# A nanobody against a MarR family regulator from Kocuria

The binder covered a patch of a MarR family transcriptional regulator from Kocuria, made up of a largely hydrophobic helical face and a neighbouring helix end that ran into an acidic, serine-rich loop. All structures and binding effects described here were computed, and none was measured at the bench.

Target sequence: MTTAPDTDPRSLPSDADEPGDSPSTAAGTGGAGDGVDWLSAHEETVWRRWLAVSSRIPAALSSQLQSDSGLSLQDYDVLVMLNDSESSSCRITELAGLLDWERSRMSHHLTRMEKRGLIARSAAPDDGRAQLAQLTEAGRQALAAAAPGHLGAVRRSFFDALDAQDIEDLDRITSRIARKLDIRRPDCAPID

Starting nanobody sequence: DVQLQASGGGSVQAGGSLRLSCVASQNVVAKFEMGWYRQVPGSQRERVALIKKDDIEYAGSVEGRFTISRDNAKNSIYLQMNNLKPEDSAVYYCRAKHFISYWGQGTQVTVSS

Backbone model:
């Protein structure tokens, strides 16, 4: 359940009704009689900000990549995954799972990348029905050329706003949530 | 922009030693996850040794014989390879990982029986 009708993160308002300054009200007395565990006013504010930040950062990064390198964020993510693998290749079904995409979306995107020379597709050596995406030399060069500017965008959009304590806090907070969600970050499996 | 140059390969008799070097074009060795990989023609590239922050990992086939190290002042990593066996023959590549992976060109190691 959310109470955030405003989806424009660029216009985050000041919240004049902070819970610490309010007299005790019914909203501050805890769990509701209707069985809903409503968010506190402070929790709602933080949640709305988290949503706004979580949508704006990828949008800014996508815009930067397109402007600086002509790559989409999706292109970049595929290239990174392949480049980081030991064989510079990945099963297409595994790649889709790792990037949390639908299989057909991944297949269509890889077809477009292949037409641009960034990747090549082939049959898996252990199962001719399975398809691999292989990083090409042109794809490796495109990634290497794009990465410094993209790192700069990550610093400008996220890290420049944070001090060292903020980074430690964020590490602790995101680690707790990732464990709760069972988030894993494996590389593509070796292909033998 | 980050480039890695591996060197120190060559031919050696079984039981011999070689020391590989990998020099990075930027001052990155202290910050990046650094490693050595090897590839025999027709096979996939395999991990040999990694330095992850304060942890070092080796492939089982080389543990006790190979030692990875780094020299931050020279912006380099090394692979000391002792008691070499013919099955250690391969092209050896260095890798630096931070944000993305950067791969070196490689240096050939050939171990004769």
């Amino acid at each position: 359940m959310t109470t955030a009708p405003d989806t424009d993160p660029r216009s985050l308002p000041s919240d004049a009704d902070e819970p610490g300054d309010s007299p005790s009200t019914a909203a501050g007395t805890g769990g509701a009689g209707d069985g809903v565990d409503w968010l506190s006013a402070h929790e709602e504010t933080v949640w709305r900000r988290w949503l706004a930040v979580s949508s704006r950062i990828p949008a800014a990064l996508s815009s930067q990549l397109q402007s600086d390198s002509g790559l989409s964020l999706q292109d970049y993510d595929v290239l990174v995954m392949l480049n980081d693998s030991e064989s510079s290749s990945c099963r297409i079904t595994e790649l889709a799972g790792l990037l949390d995409w639908e299989r057909s979306r991944m297949s269509h995107h890889l077809t477009r990348m292949e037409k641009r020379g960034l990747i090549a597709r082939s049959a898996a050596p252990d199962d001719g029905r399975a398809q691999l995406a292989q990083l090409t030399e042109a794809g490796r060069q495109a990634l290497a050329a794009a990465a410094p500017g993209h790192l700069g965008a990550v610093r400008r959009s996220f890290f420049d706003a944070l001090d060292a304590q903020d980074i430690e806090d964020l590490d602790r907070i995101t680690s707790r949530i990732a464990r709760k969600l069972d988030i894993r970050r494996p590389d593509c499996a070796p292909i033998d | 922009d980050v480039q890695l140059q591996a060197s120190g390969g060559g031919s050696v008799q079984a039981g011999g030693s070689l020391r590989l070097s990998c020099v990075a074009s930027q001052n990155v060795v202290a910050k990046f996850e650094m490693g050595w990989y090897r590839q025999v023609p027709g096979s996939q590239r395999e991990r040999v040794a990694l330095i992850k922050k304060d942890d070092i990992e080796y492939a089982g086939s080389v543990e006790g014989r190979f030692t990875i190290s780094r020299d931050n002042a020279k912006n380099s990593i090394y692979l000391q390879m002792n008691n070499l066996k013919p099955e250690d023959s391969a092209v050896y590549y260095c890798r630096a990982k931070h944000f993305i992976s950067y791969w070196g060109q490689g240096t050939q190691v050939t171990v004769s029986s």

Residues are numbered sequentially along each chain, without an antibody numbering scheme. At the start, the binder's CDR3 laid Phe99 against target Ala147, His150, Leu151 and Val154, and Ile100 against Leu143 and Ala147. Binder Ser101 hydrogen-bonded to target Asn83 and Asp84. From the framework, Trp103 bonded to the backbone of Asn83, and Tyr37 rested against target Glu86.

Each trial was made on the best design so far, called the template, and compared with it. All substitutions were in the binder.

## CDR3 and the helical face

Trial 1, I100Y, ranked lower. Ile100 had sat against target Leu143 and Ala147, whereas the tyrosine variant could not be placed reliably on the target. A long ring with a polar tip may have been too much for a site that suited a compact aliphatic group.

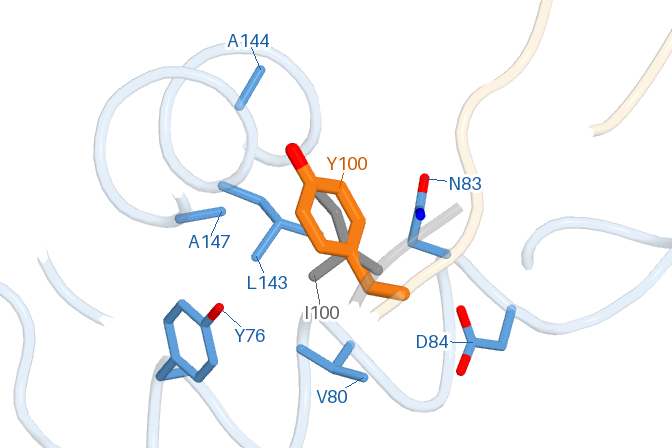
I100Y beside target Val80, Leu143 and Ala147, with the old side chain in gray, the new one in orange and target residues in blue. Only one of the repeated predictions is pictured each time, with dashes for its possible hydrogen bonds; the description keeps to bonds found in a majority of the models.

With Y102W in trial 2, predicted affinity increased. Tyr102 in CDR3 had only grazed target Ala147, but tryptophan lay across Ala144, Ala147 and Pro148. Such small, nonpolar residues leave room for a broad ring, which probably explained the gain. Framework Gln44 also picked up contact with target Ile191. This design became the template.

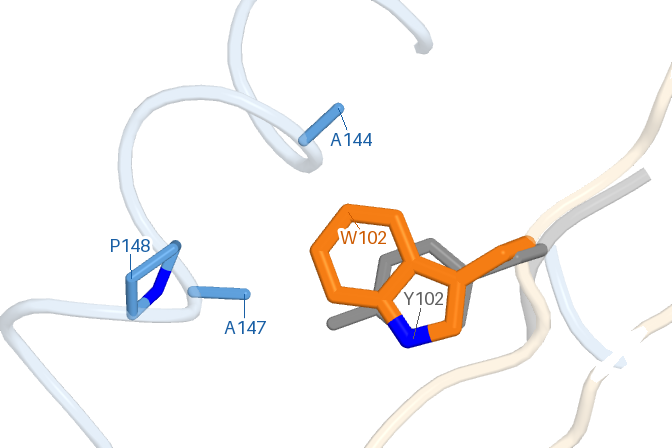
Y102W with target Ala144, Ala147 and Pro148.

Trial 3 introduced F99M and ranked far lower. The phenyl ring had spanned target Ala147, His150, Leu151 and Val154, and with methionine the model gave no dependable binding arrangement. Hydrophobicity alone was apparently not enough here.

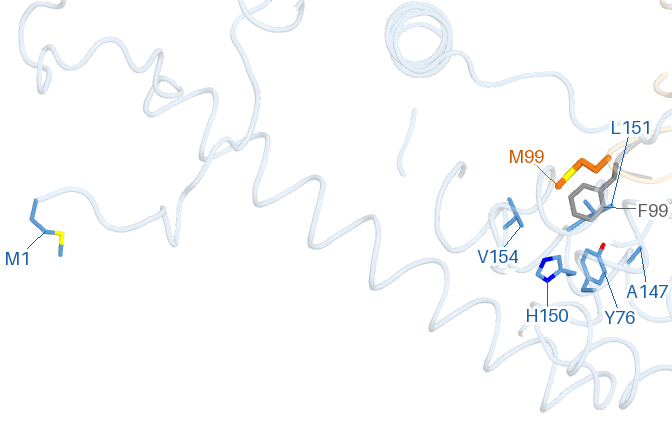
F99M with target Ala147, His150, Leu151 and Val154.

## CDR3 around target Asp84

Trial 4 combined H98G and S101A, and the design was predicted to bind far better. Position 98 had no stable contact with the target as either residue. Ala101 gave up the serine's side-chain hydrogen bond to target Asp84, but nestled against that residue and kept the backbone bonds to Asn83 and Asp84.

The surroundings changed too. Binder Lys97 formed a salt bridge with Asp84, Tyr37 hydrogen-bonded to Glu86, and Arg45 bonded to the Glu86 backbone, while Trp102 lost contact with Ala147 and Pro148. Glycine may have let CDR3 settle differently, or removing the hydroxyl may have freed Asp84 for the lysine. Neither substitution was tested alone, so the credit could not be divided. Both were carried forward.

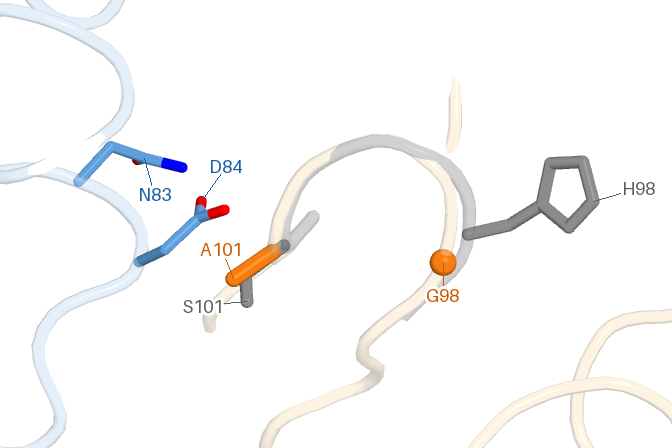
S101A and H98G with target Asn83 and Asp84.

Predicted affinity decreased with K97Y in trial 5. Lys97 had lain along target Asp84 and paired with its charge, while tyrosine found no lasting partner. The binder shifted, losing the hydrogen bonds from its Tyr37 to Glu86 and its Gln44 to Ser89, along with the salt bridge from its Arg47 to Glu86.

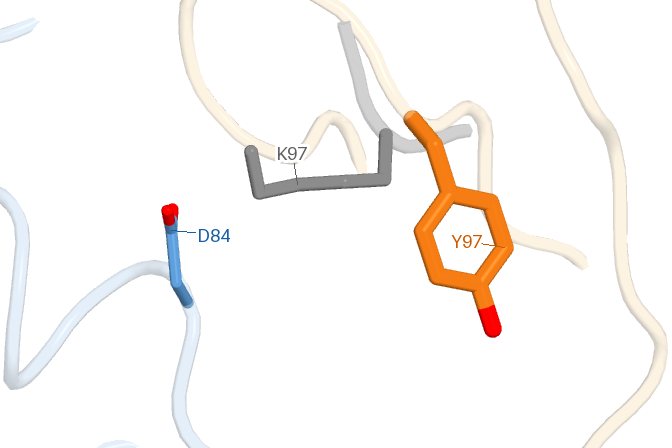
K97Y with target Asp84.

K97P, in trial 6, also ranked lower. Proline likewise left target Asp84 without the lysine's salt bridge. Binder Arg45 lost its bond to the Glu86 backbone and came close to target Arg140, a like charge. Since two such different replacements both fell short, the missing positive charge was the likeliest common cause.

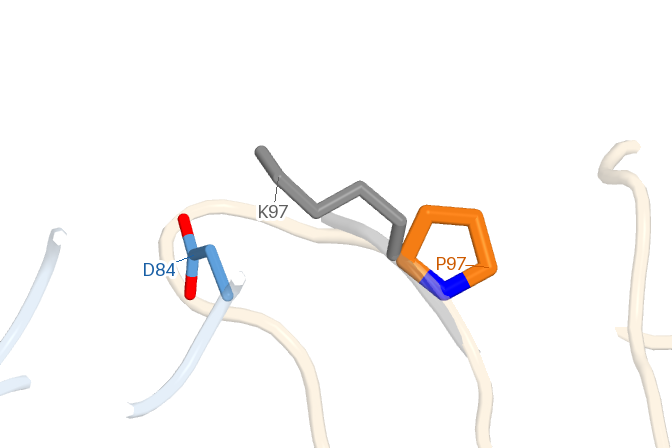
K97P with target Asp84.

In trial 7, R95Q was predicted to bind far worse. Arg95 in CDR3 had hydrogen-bonded to the backbone of target Asp84, and the shorter, neutral glutamine made no persistent contact. Framework Tyr37, Gln44 and Arg45 also lost hydrogen bonds to Glu86 and Ser89, suggesting that the arginine helped hold the binder against the whole loop.

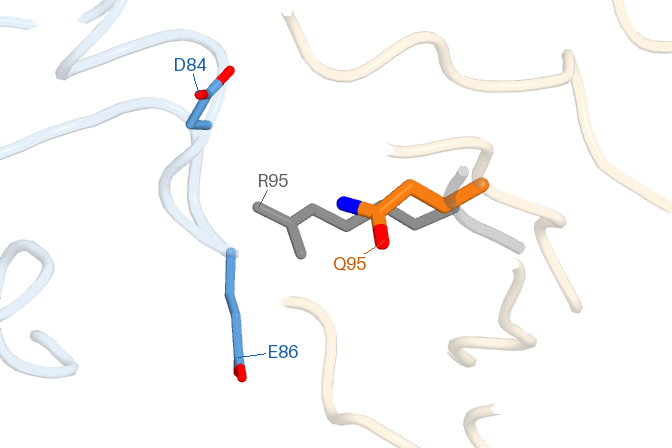
R95Q with target Asp84 and Glu86.

## CDR2

Trial 8, D55K, ranked about the same, and the template was retained. Neither aspartate nor lysine engaged the target from this CDR2 position, which probably explained why even a charge reversal made little difference.

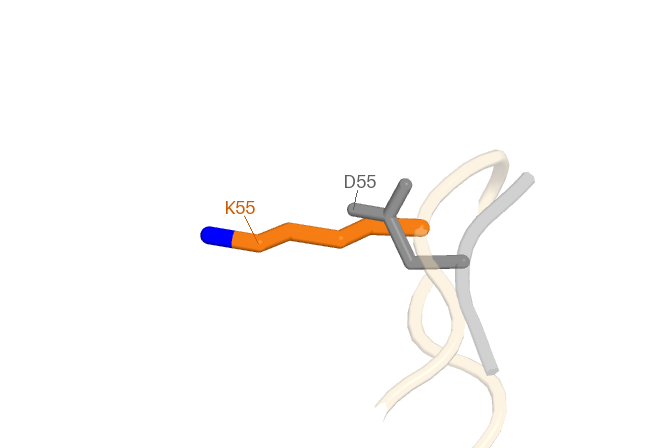
D55K, with no target residue near enough to be drawn.

Trial 9 paired K53G with E57T and left predicted affinity essentially unchanged. Both positions lacked regular target contacts before and after. The hydrogen bond from binder Gln44 to target Ser89 disappeared without evident cost, so it seemed dispensable on its own. Neither substitution was kept.

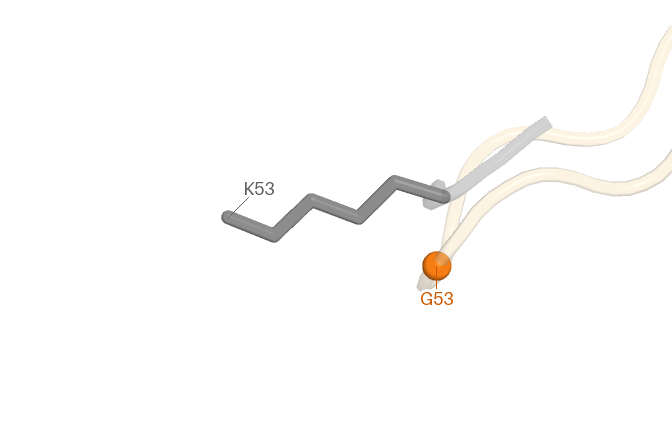
K53G, with no target residue close enough to appear.

## The helical face and CDR1

Trial 10 applied F99M to the template that now included Gly98 and Ala101, and it ranked far lower. Methionine reached target His150 and Leu151 but missed Ala147 and Val154, which phenylalanine had also covered. Binder Arg45 came to rest against Glu86, but it lost its hydrogen bond to the loop, as did Tyr37 and Gln44. A flexible chain seemed a poor stand-in for a flat ring in either template.

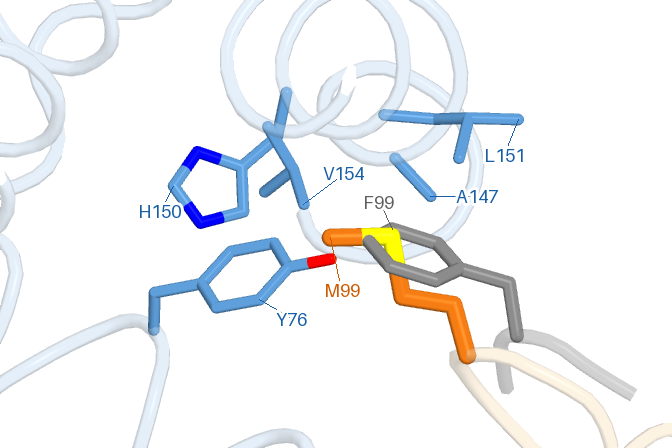
F99M with target Tyr76, Ala147, His150, Leu151 and Val154.

For E33P in trial 11, predicted affinity increased. This CDR1 position made no sustained target contact as glutamate or proline, so local contacts did not explain the result. Elsewhere, binder Arg45 gained a hydrogen bond to the backbone of target Ser85, and Arg95 gained a salt bridge with Glu86. Proline may have stiffened the binder, or removing a negative charge may have eased its approach to an acidic surface. Pro33 joined the template.

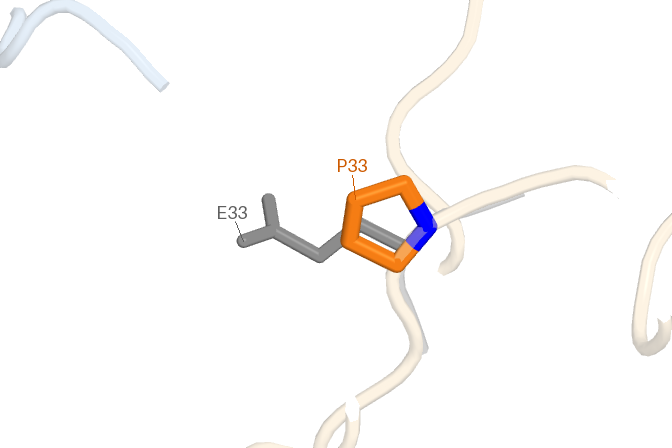
E33P, with no target residue within drawing range.

Trial 12 made A30S and F99Y together and was predicted to bind worse. Position 30 in CDR1 stayed out of steady contact. Phe99 in this template touched target His150, Leu151 and Val154, and tyrosine kept only Leu151. Binder Ile100 gained contact with target Val80, but Gln44 lost its hydrogen bond to Ser88 and Arg45 its bonds to the Ser85 and Glu86 backbone. This trial alone could not separate the two substitutions.

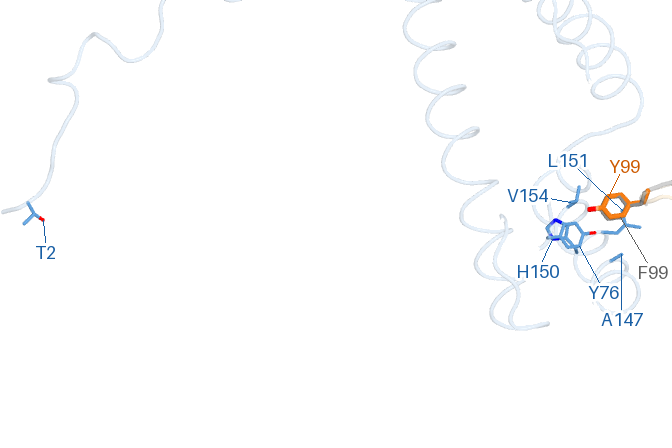
F99Y with target Tyr76, His150, Leu151 and Val154.

## Positions facing the helices and the acidic loop

With A101L in trial 13, the design ranked far lower. Ala101 had sat close against target Asp84, its backbone bonded to Asn83 and Asp84, and the leucine variant yielded no trustworthy complex. Backbone bonds demand a close approach, which serine and alanine allowed and leucine probably obstructed.

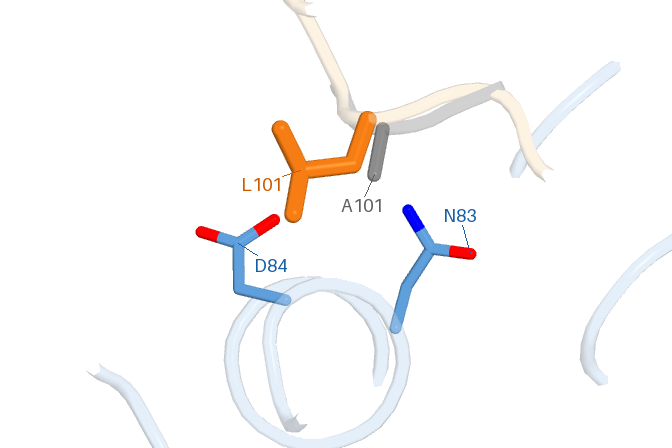
A101L with target Asn83 and Asp84.

Trial 14 tested F99Y alone, and predicted affinity decreased. Tyrosine again held on to target Leu151 while losing His150 and Val154. This substitution was therefore enough to lower the ranking without A30S. The added hydroxyl may have kept the ring from seating in its largely nonpolar site.

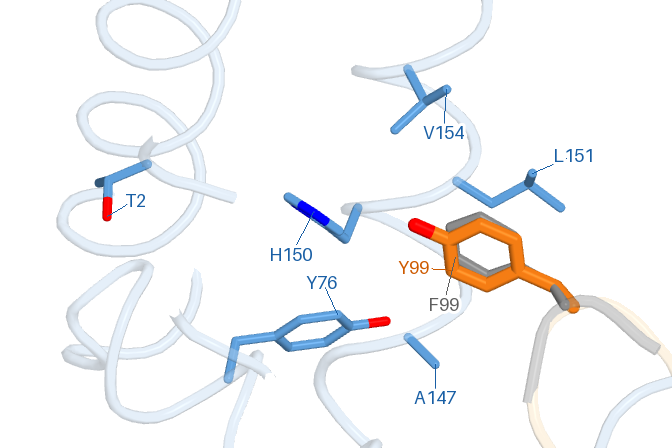
F99Y with target Ala147, His150, Leu151 and Val154.

F99S was predicted to bind far worse in trial 15. Where the ring had covered target His150, Leu151 and Val154, serine merely brushed Leu151. Binder Gln44 and Arg45 also lost hydrogen bonds to the loop. A small polar residue presumably left the hydrophobic site mostly empty.

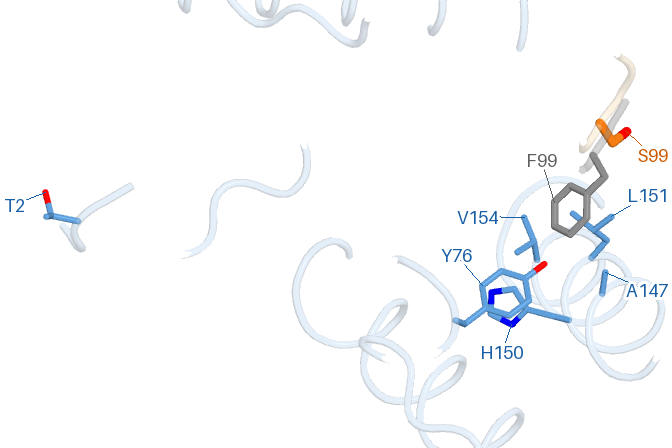
F99S with target His150, Leu151 and Val154.

Trial 16, F99V, ranked far lower. Valine retained target Leu151 but not His150 or Val154, and a new contact between binder Ile100 and target Val80 did not compensate. Tyrosine had cost less than methionine, serine or valine, suggesting that the size and shape of the ring mattered most.

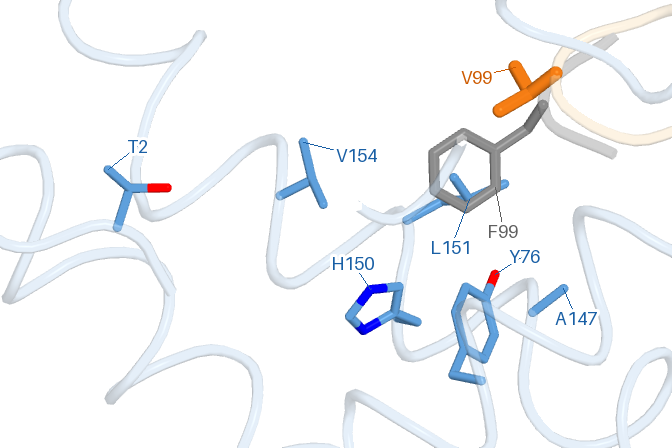
F99V with target Tyr76, His150, Leu151 and Val154.

In trial 17, R95Y brought a large decrease in predicted affinity. Arginine had both bonded to the backbone of target Asp84 and formed a salt bridge with Glu86, and tyrosine did neither. Binder Tyr37 lost its hydrogen bond to Glu86, and Gln44 its bonds to Ser88 and Ser89. As with glutamine, a neutral side chain seemed unable to secure the acidic loop.

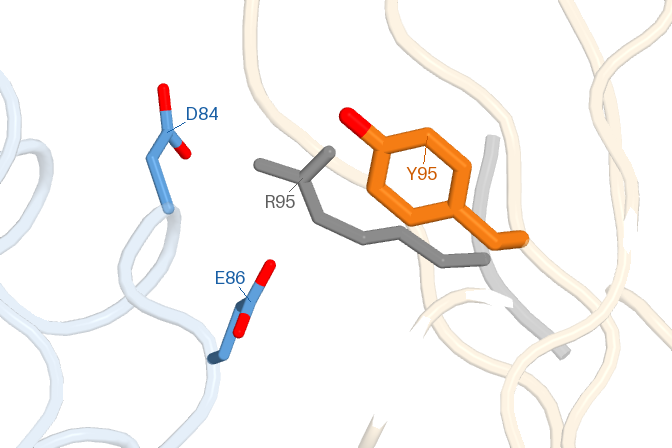
R95Y with target Asp84 and Glu86.

## What this surface asks of a binder

The best design was the template from trial 11, carrying E33P, H98G, S101A and Y102W. It ranked far higher than the starting nanobody, and its interface was predicted with confidence.

Final nanobody sequence: DVQLQASGGGSVQAGGSLRLSCVASQNVVAKFPMGWYRQVPGSQRERVALIKKDDIEYAGSVEGRFTISRDNAKNSIYLQMNNLKPEDSAVYYCRAKGFIAWWGQGTQVTVSS

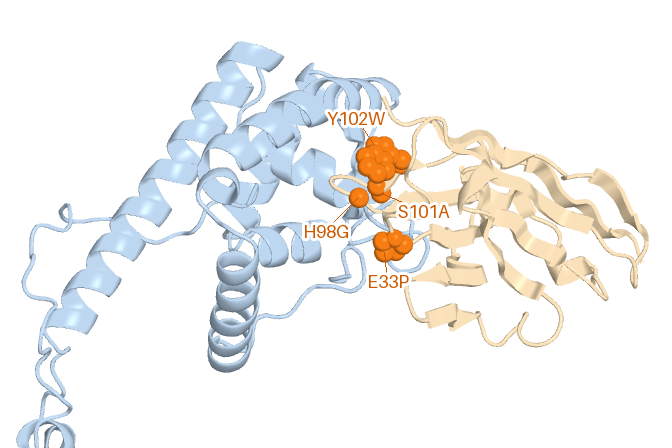
The final complex, with the target in pale blue, the binder in pale orange and side chains that differ from the start as orange spheres.

On the helical face, the predictions favored phenylalanine at binder position 99, against target His150, Leu151 and Val154, and isoleucine at 100, against Leu143 and Ala147. Tryptophan was preferred at 102, although its early contacts did not persist. Beside target Asn83 and Asp84, they favored a small residue at 101 that allowed backbone hydrogen bonds, with alanine succeeding in company with Gly98.

At the acidic patch, the models favored long, positive side chains, with binder Arg95 serving Asp84 and Glu86, and Lys97 serving Asp84. Framework Tyr37, Gln44, Arg45, Arg47 and Trp103 completed the polar network from target Asn83 to Ser89. Pro33 appeared to help indirectly, while the CDR2 changes made little difference. The predictions argued against removing the charge at 95 or 97, adding bulk at 100 or 101, and replacing Phe99 with anything smaller, more flexible or more polar.